Side-chain replacements in a minibinder against an N-acetyltransferase

The target is a RimJ/RimL family protein N-acetyltransferase from Actinomycetes, or possibly one domain of it.

Target sequence: MTLETDRLVLRDWAPDDAPVVLDILSRADVVRWLDDAQPVLLTNLDEARAKIGSWQDLVPPLKQWAIDVRDTGEVVGWVCLVPIPSSDGLVQIGWTLHPDAHGHGYASEAARTVLAHGLASGLPEIRALMIPDNEPSIRVARRLGMRDVGLTDLWYDGPSRVFLAP

Starting binder sequence: DDEDDKVLELFPDYPDDYALARRFRDIAKRLRERATPEAVEEGMEILRELKRAAREARAAGDRERYKNLRIVIDRMKELLTRALRELAKQ

Folding the sequences together gives this model.
């Protein structure tokens, strides 16, 4: 399902998106925020294609959306609704941008639309989990109006800062 | 429960892991019967010890031990998540 905002098209992944996925996930300054363990960097297009393929298995309303900027036609990252691991079906919202796309409010714009979509689709609650000192993501969660419910080390190996909606 | 008892079979050669698995089994019974803040706190302590043991197994390259510890860890996460939801209804 495609979602739209003023500036963004939140769409399905296409095979031609593999180069931008590689560009984003080959960067240590991106990947360090996506795992609580040692970062695993992508090194080639086949790995990027495999990553895109793994995102196709999600059951609606869960999805990984490509963030496509309408004015440029460029994919600048993604926003997602995905399960929290080993949580018996709890859902988290997440976002990742190419570093060159920071500073335009794209993550907040994309995440606001996806959060509203998830709640409207019948999800009773949605969490955002992040490494505790990820200040840019903390600011996005706050702009979304999510409640800061503190730290937990329940679901990931290290501590996560947790925001909750509604 | 029967599935919780079976985790003890994963650690025939690892007495410290076996002891952790027994603590998991005992706290799982308490959590399934009734979620209390005290049982959740004890379960979180057991989870942290299991995670530490799993990190040691990974660092040692002990793939079978790591795999078996992750089975118990994942079950504990699910139990604690359910218990926290039950407590929130109170």
């Amino acid at each position: 399902m495609t979602l739209e905002t003023d500036r963004l098209v939140l769409r399905d992944w296409a095979p031609d998106d593999a180069p931008v996925v590689l560009d984003i996930l080959s960067r240590a300054d991106v990947v360090r925020w996506l795992d609580d363990a040692q970062p695993v960097l992508l090194t080639n297009l086949d790995e990027a294609r495999a990553k895109i393929g793994s995102w196709q298995d999600l059951v609606p309303p869960l999805k990984q959306w490509a963030i496509d900027v309408r004015d440029t036609g460029e994919v600048v990252g993604w926003v997602c609704l995905v399960p929290i691991p080993s949580s018996d079906g709890l859902v988290q919202i997440g976002w990742t941008l190419h570093p060159d796309a920071h500073g335009h409010g794209y993550a907040s714009e994309a995440a606001r639309t996806v959060l509203a979509h998830g709640l409207a689709s019948g999800l009773p609650e949605i969490r955002a989990l992040m490494i505790p000192d990820n200040e840019p993501s903390i600011r996005v969660a706050r702009r979304l109006g999510m409640r800061d419910v503190g730290l937990t080390d329940l679901w990931y190996d290290g501590p996560s800062r947790v925001f909750l909606a509604p | 429960d029967d599935e919780d008892d079976k985790v003890l079979e994963l650690f025939p050669d690892y007495p410290d892991d076996y002891a952790l698995a027994r603590r998991f089994r005992d706290i799982a019974k308490r959590l399934r019967e009734r979620a209390t803040p005290e049982a959740v706190e004890e379960g979180m302590e057991i989870l942290r010890e299991l995670k530490r043991a799993a990190r040691e197994a990974r660092a040692a390259g002990d793939r079978e031990r790591y795999k078996n510890l992750r089975i118990v860890i994942d079950r504990m996460k699910e139990l604690l998540t359910r218990a926290l939801r039950e407590l929130a209804k109170q």

All structures and binding outcomes here are computed predictions, with no laboratory measurements behind them.

1. Arg48→Ala + Arg82→Trp in the binder is predicted to be severely damaging. Arg48, on helix 3, forms a salt bridge with target Asp153, and Arg82, on helix 4, forms one with target Asp88. Neither new residue makes a lasting contact, and binder Arg85 also loses its bridge to Asp88. Lost charge pairing is the likely cause, although the two replacements cannot be judged separately. The starting design remains the parent.

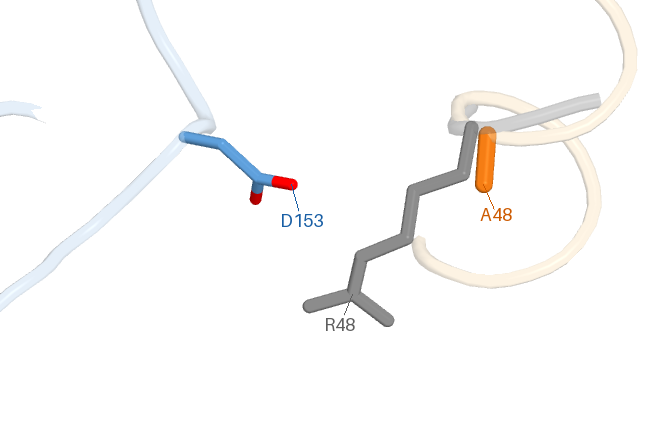
Arg48→Ala beside target Asp153, with the old side chain gray, the new one orange and the target blue. In every panel, a dashed line is a polar contact in that particular model; the discussion ignores those that don't recur across predictions.

2. Met44→Tyr lowers predicted affinity. On helix 3, methionine rests against target Asp153 and Leu154, whereas tyrosine touches only Leu154. Binder Leu47 also loses contact with Leu154, and binder Arg48 loses its salt bridge. The rigid ring may fit this target loop less well than a flexible chain, and the parent is kept.

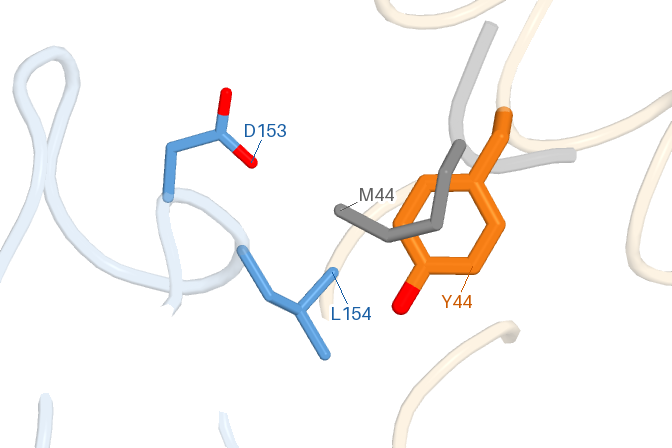
Met44→Tyr with target Asp153 and Leu154.

3. Met44→Val makes the design much less likely to bind, by the model. No reliable bound arrangement emerges, so contacts cannot be compared. Short, branched valine may lack the reach of methionine, which stays.

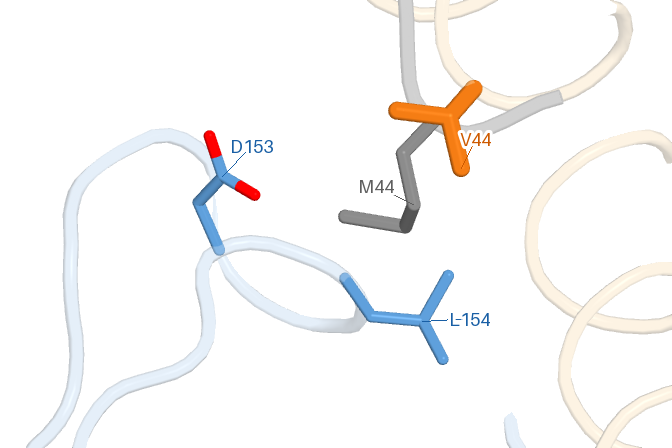
Met44→Val with target Asp153 and Leu154.

4. Thr81→Ser is predicted to be advantageous. On helix 4, serine preserves the hydrogen bond to target Trp155 and the contact with target Ser87, but gives up packing against target Leu90 and Trp155. Reduced packing does not explain a gain; perhaps the hydroxyl sits more easily without threonine's methyl group. This variant becomes the parent.

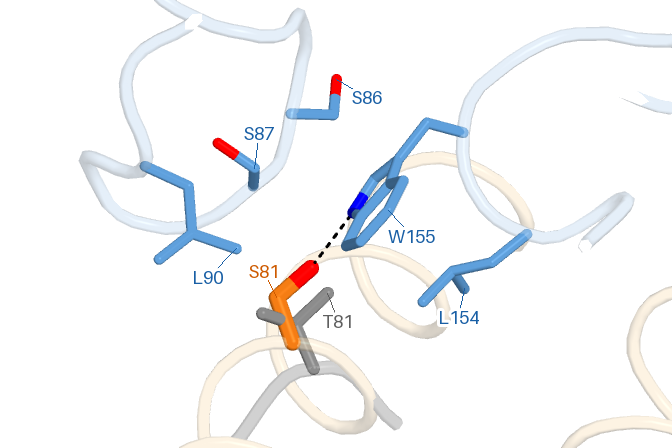
Thr81→Ser among target Ser86, Ser87, Leu90, Leu154 and Trp155.

5. With Glu78→Ile + Leu84→Arg, both on helix 4, the modelled interaction gets stronger. Ile78 retains glutamate's packing and backbone hydrogen bond with target Ser86 and adds contact with target Asp88. Leu84 only grazes target Leu154, while Arg84 lies against it and hydrogen bonds to target Thr152. Removing a negative charge near Asp88 and adding a long hydrogen bond donor could each help. Both replacements are carried forward.

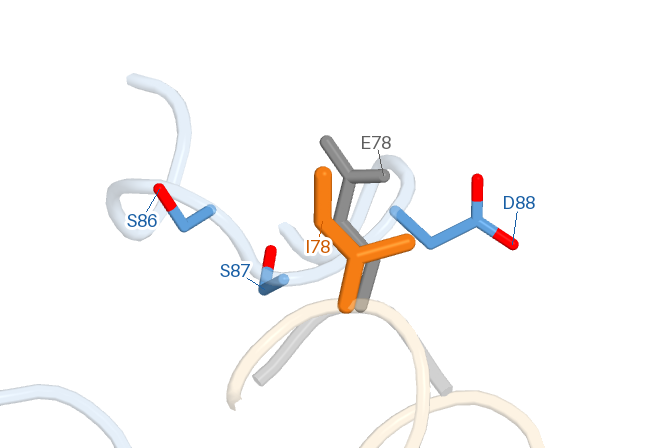
Glu78→Ile beside target Ser86, Ser87 and Asp88.

6. Lys77→Thr brings a predicted loss. This helix 4 position still touches target Ser86, Leu154 and Trp155, but its hydrogen bond to the Trp155 backbone disappears, as does the bond from binder Asp74 to Ser86. Threonine is probably too short to reach the backbone as lysine does. The parent keeps Lys77.

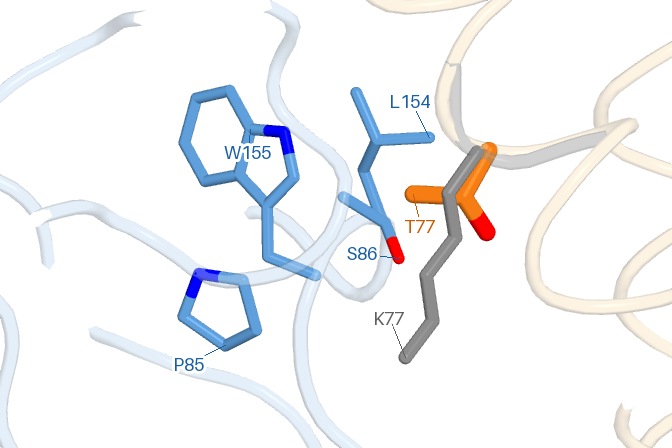
Lys77→Thr with target Pro85, Ser86, Leu154 and Trp155.

7. Ile46→Val is predicted to be tolerated, with no clear change. Neither side chain at this helix 3 position engages the target steadily, which may explain why trimming it matters little. The replacement is not adopted.

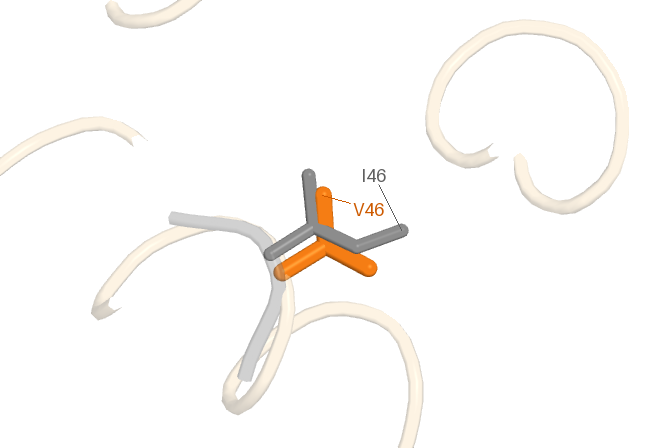
Ile46→Val, with no target residue near enough to draw.

8. Predicted affinity is lower with Arg84→Ser. Serine loses both the hydrogen bond to target Thr152 and the packing against target Leu154, and binder Ile78 loses its backbone bond to target Ser86. This suggests that arginine's length and polar tip are useful here, and Arg84 stays.

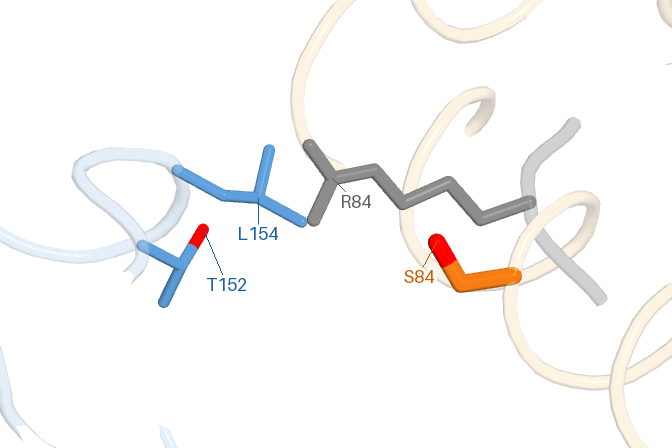
Arg84→Ser with target Thr152 and Leu154.

9. Ile78→Lys weakens the modelled interaction. Lysine maintains the contacts with target Ser86, but neither it nor binder Arg82 now packs against target Asp88. A positive charge might seem well suited near an aspartate, yet isoleucine's branched, nonpolar shape appears to matter more. The parent is unchanged.

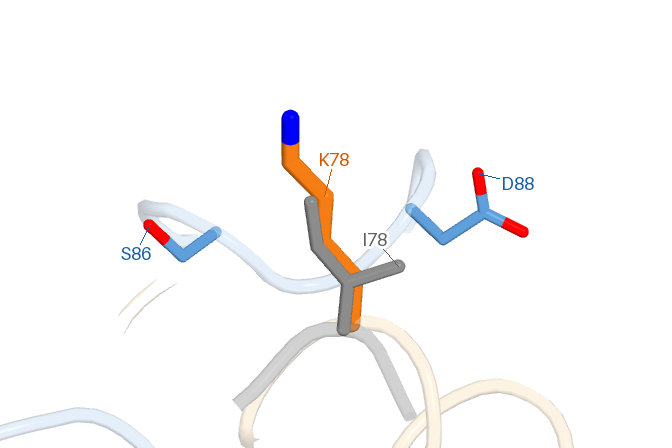
Ile78→Lys with target Ser86 and Asp88.

10. Lys51→Arg gives a predicted gain. From helix 3, lysine hydrogen bonds to the backbone of target Asp153 and Tyr156; arginine bonds to that of Asp153 and Leu154 instead, still touching target Asp157. Binder Asp74 also regains packing against target Ser86. Arginine's broad guanidinium group, with several donors, may better match the loop's carbonyls. This variant is the new parent.

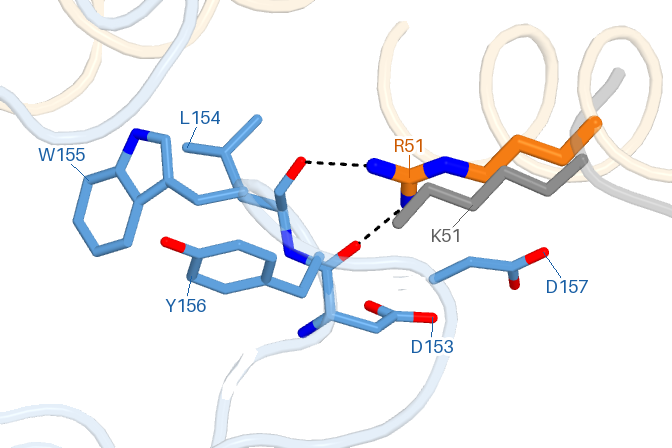
Lys51→Arg along target Asp153, Leu154, Trp155, Tyr156 and Asp157.

11. Lys77→His + Arg82→Ile produces a large predicted loss. The binder cannot be placed with confidence, so its new contacts are unknown. In the parent, Lys77 bonds to the backbone of target Trp155 and Arg82 pairs with target Asp88. Shorter, largely uncharged side chains plausibly sustain neither link, but their shares of the loss are unresolved. Both are discarded.

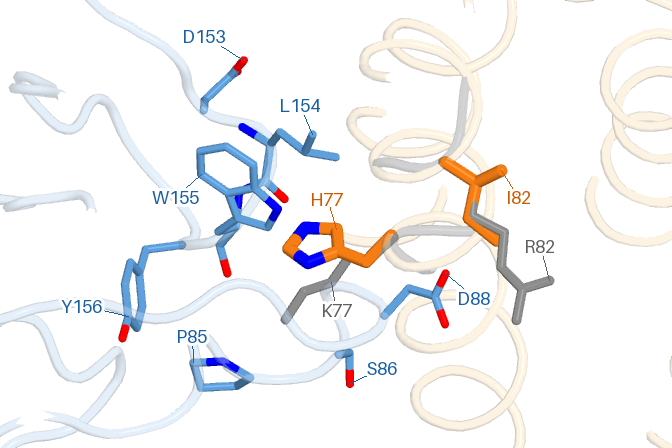
Lys77→His + Arg82→Ile laid onto the parent's pose, near target Pro85, Ser86, Asp88 and Asp153 through Tyr156.

12. Arg51→Lys + Asp74→Thr is predicted to be damaging. Lys51 returns to its earlier backbone partners, target Asp153 and Tyr156. On helix 4, Thr74 merely brushes target Ser86, where aspartate both packs and hydrogen bonds. Undoing variant 10 could account for the loss by itself, so the effect of Thr74 is uncertain. The parent stands.

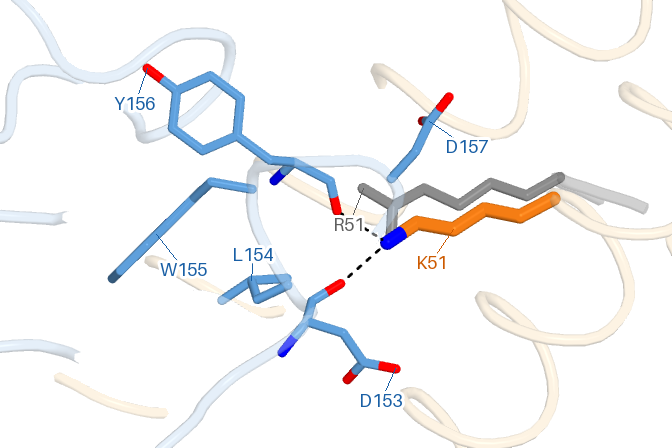
Arg51→Lys along target Asp153 through Asp157.

13. Arg63→Lys leaves predicted affinity essentially level. This helix 4 position stays positive and has no persistent target contact in either form, consistent with a neutral result. The parent retains arginine.

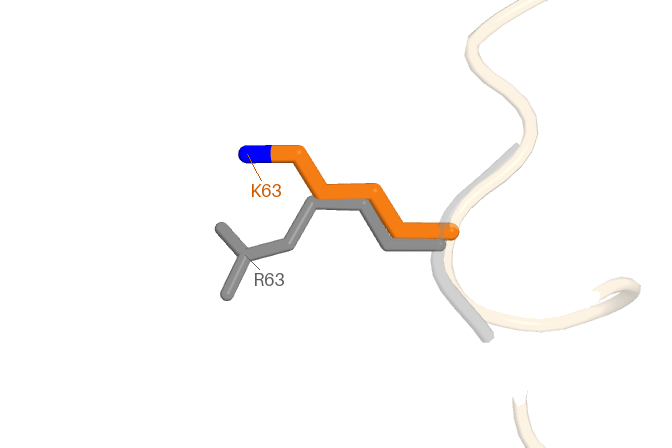
Arg63→Lys, with no target residue close enough to show.

14. With Arg51→His, the design is less likely to bind, by the model. Histidine still touches target Asp157 but forms neither backbone hydrogen bond to target Asp153 and Leu154. Taken with the lysine comparison, this points to a need for both reach and well placed donors. Arg51 is kept.

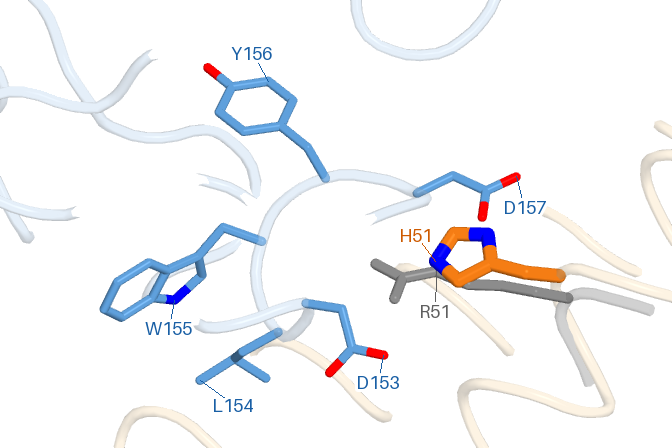
Arg51→His along target Asp153 through Asp157.

15. Ala83→Ile makes no appreciable difference to the modelled interaction. Neither residue holds a contact with the target, so the extra bulk on helix 4 presumably lies outside the interface. Alanine remains.

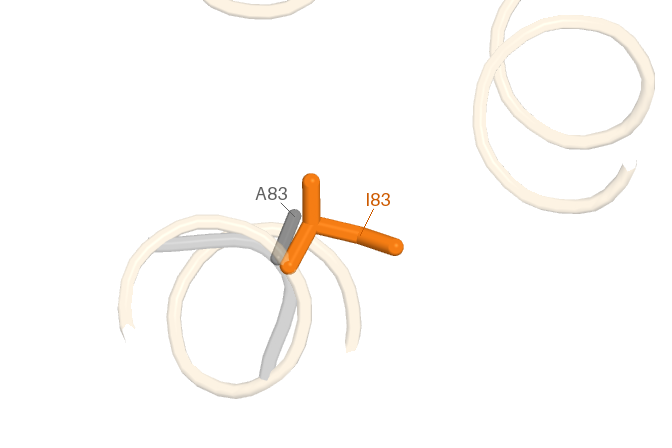
Ala83→Ile, with no target residue within drawing range.

16. Predicted affinity falls sharply with Ser81→Tyr + Arg85→Asp. Tyr81 lies against target Leu90, Leu154 and Trp155 but lacks serine's hydrogen bond to Trp155. One turn along helix 4, Asp85 loses arginine's salt bridge to target Asp88 and its contact with Leu90. Binder Lys77 and Ile78 also lose interactions with target Ser86, and a new bridge from binder Arg51 to target Asp157 does not compensate. Crowding by the ring, repulsion between aspartates, or both may be responsible. Neither replacement is kept.

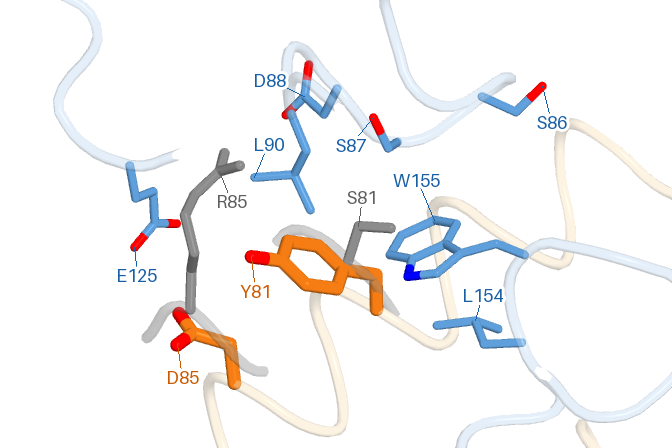
Ser81→Tyr + Arg85→Asp among target Ser86, Ser87, Asp88, Leu90, Glu125, Leu154 and Trp155.

The best design is variant 10, which carries Lys51→Arg + Glu78→Ile + Thr81→Ser + Leu84→Arg. Its predicted affinity is much higher than that of the starting design, and its interface is modelled with confidence.

Final binder sequence: DDEDDKVLELFPDYPDDYALARRFRDIAKRLRERATPEAVEEGMEILRELRRAAREARAAGDRERYKNLRIVIDRMKILLSRARRELAKQ

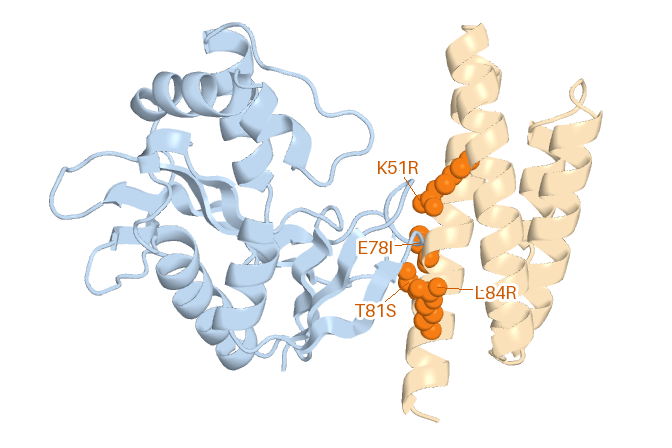
The final complex, with the target pale blue, the binder pale orange and side chains that differ from the start as orange spheres.

The predictions favor a binder that holds two aspartate-bearing target loops with long, positive side chains. At the target loop from Asp153 to Asp157, binder Arg48 and Arg55 supply salt bridges, while Arg51 and Lys77 donate hydrogen bonds to the backbone. Binder Met44, Leu47 and Leu80 offer nonpolar surface to target Leu154, and binder Arg84 reaches Thr152 on the adjoining target strand.

At the target loop around Ser86 to Asp88, the favored binder residues are arginines at 82 and 85 to pair with the aspartate, a nonpolar isoleucine at 78, and a small serine at 81 that also bonds across to target Trp155. Binder Asp74 adds a hydrogen bond to Ser86. The evidence for positions 48, 74, 82 and 85 comes from paired replacements, and that for 47, 55 and 80 from contacts alone.

The predictions argue against shortening the donors at binder positions 51, 77 and 84, placing tyrosine or valine at 44, or putting lysine at 78. They also disfavor combinations that remove the salt-bridging arginines, including a bulky ring at 81 with an acid at 85. The replacements tried away from the interface, at 46, 63 and 83, offer no predicted gain.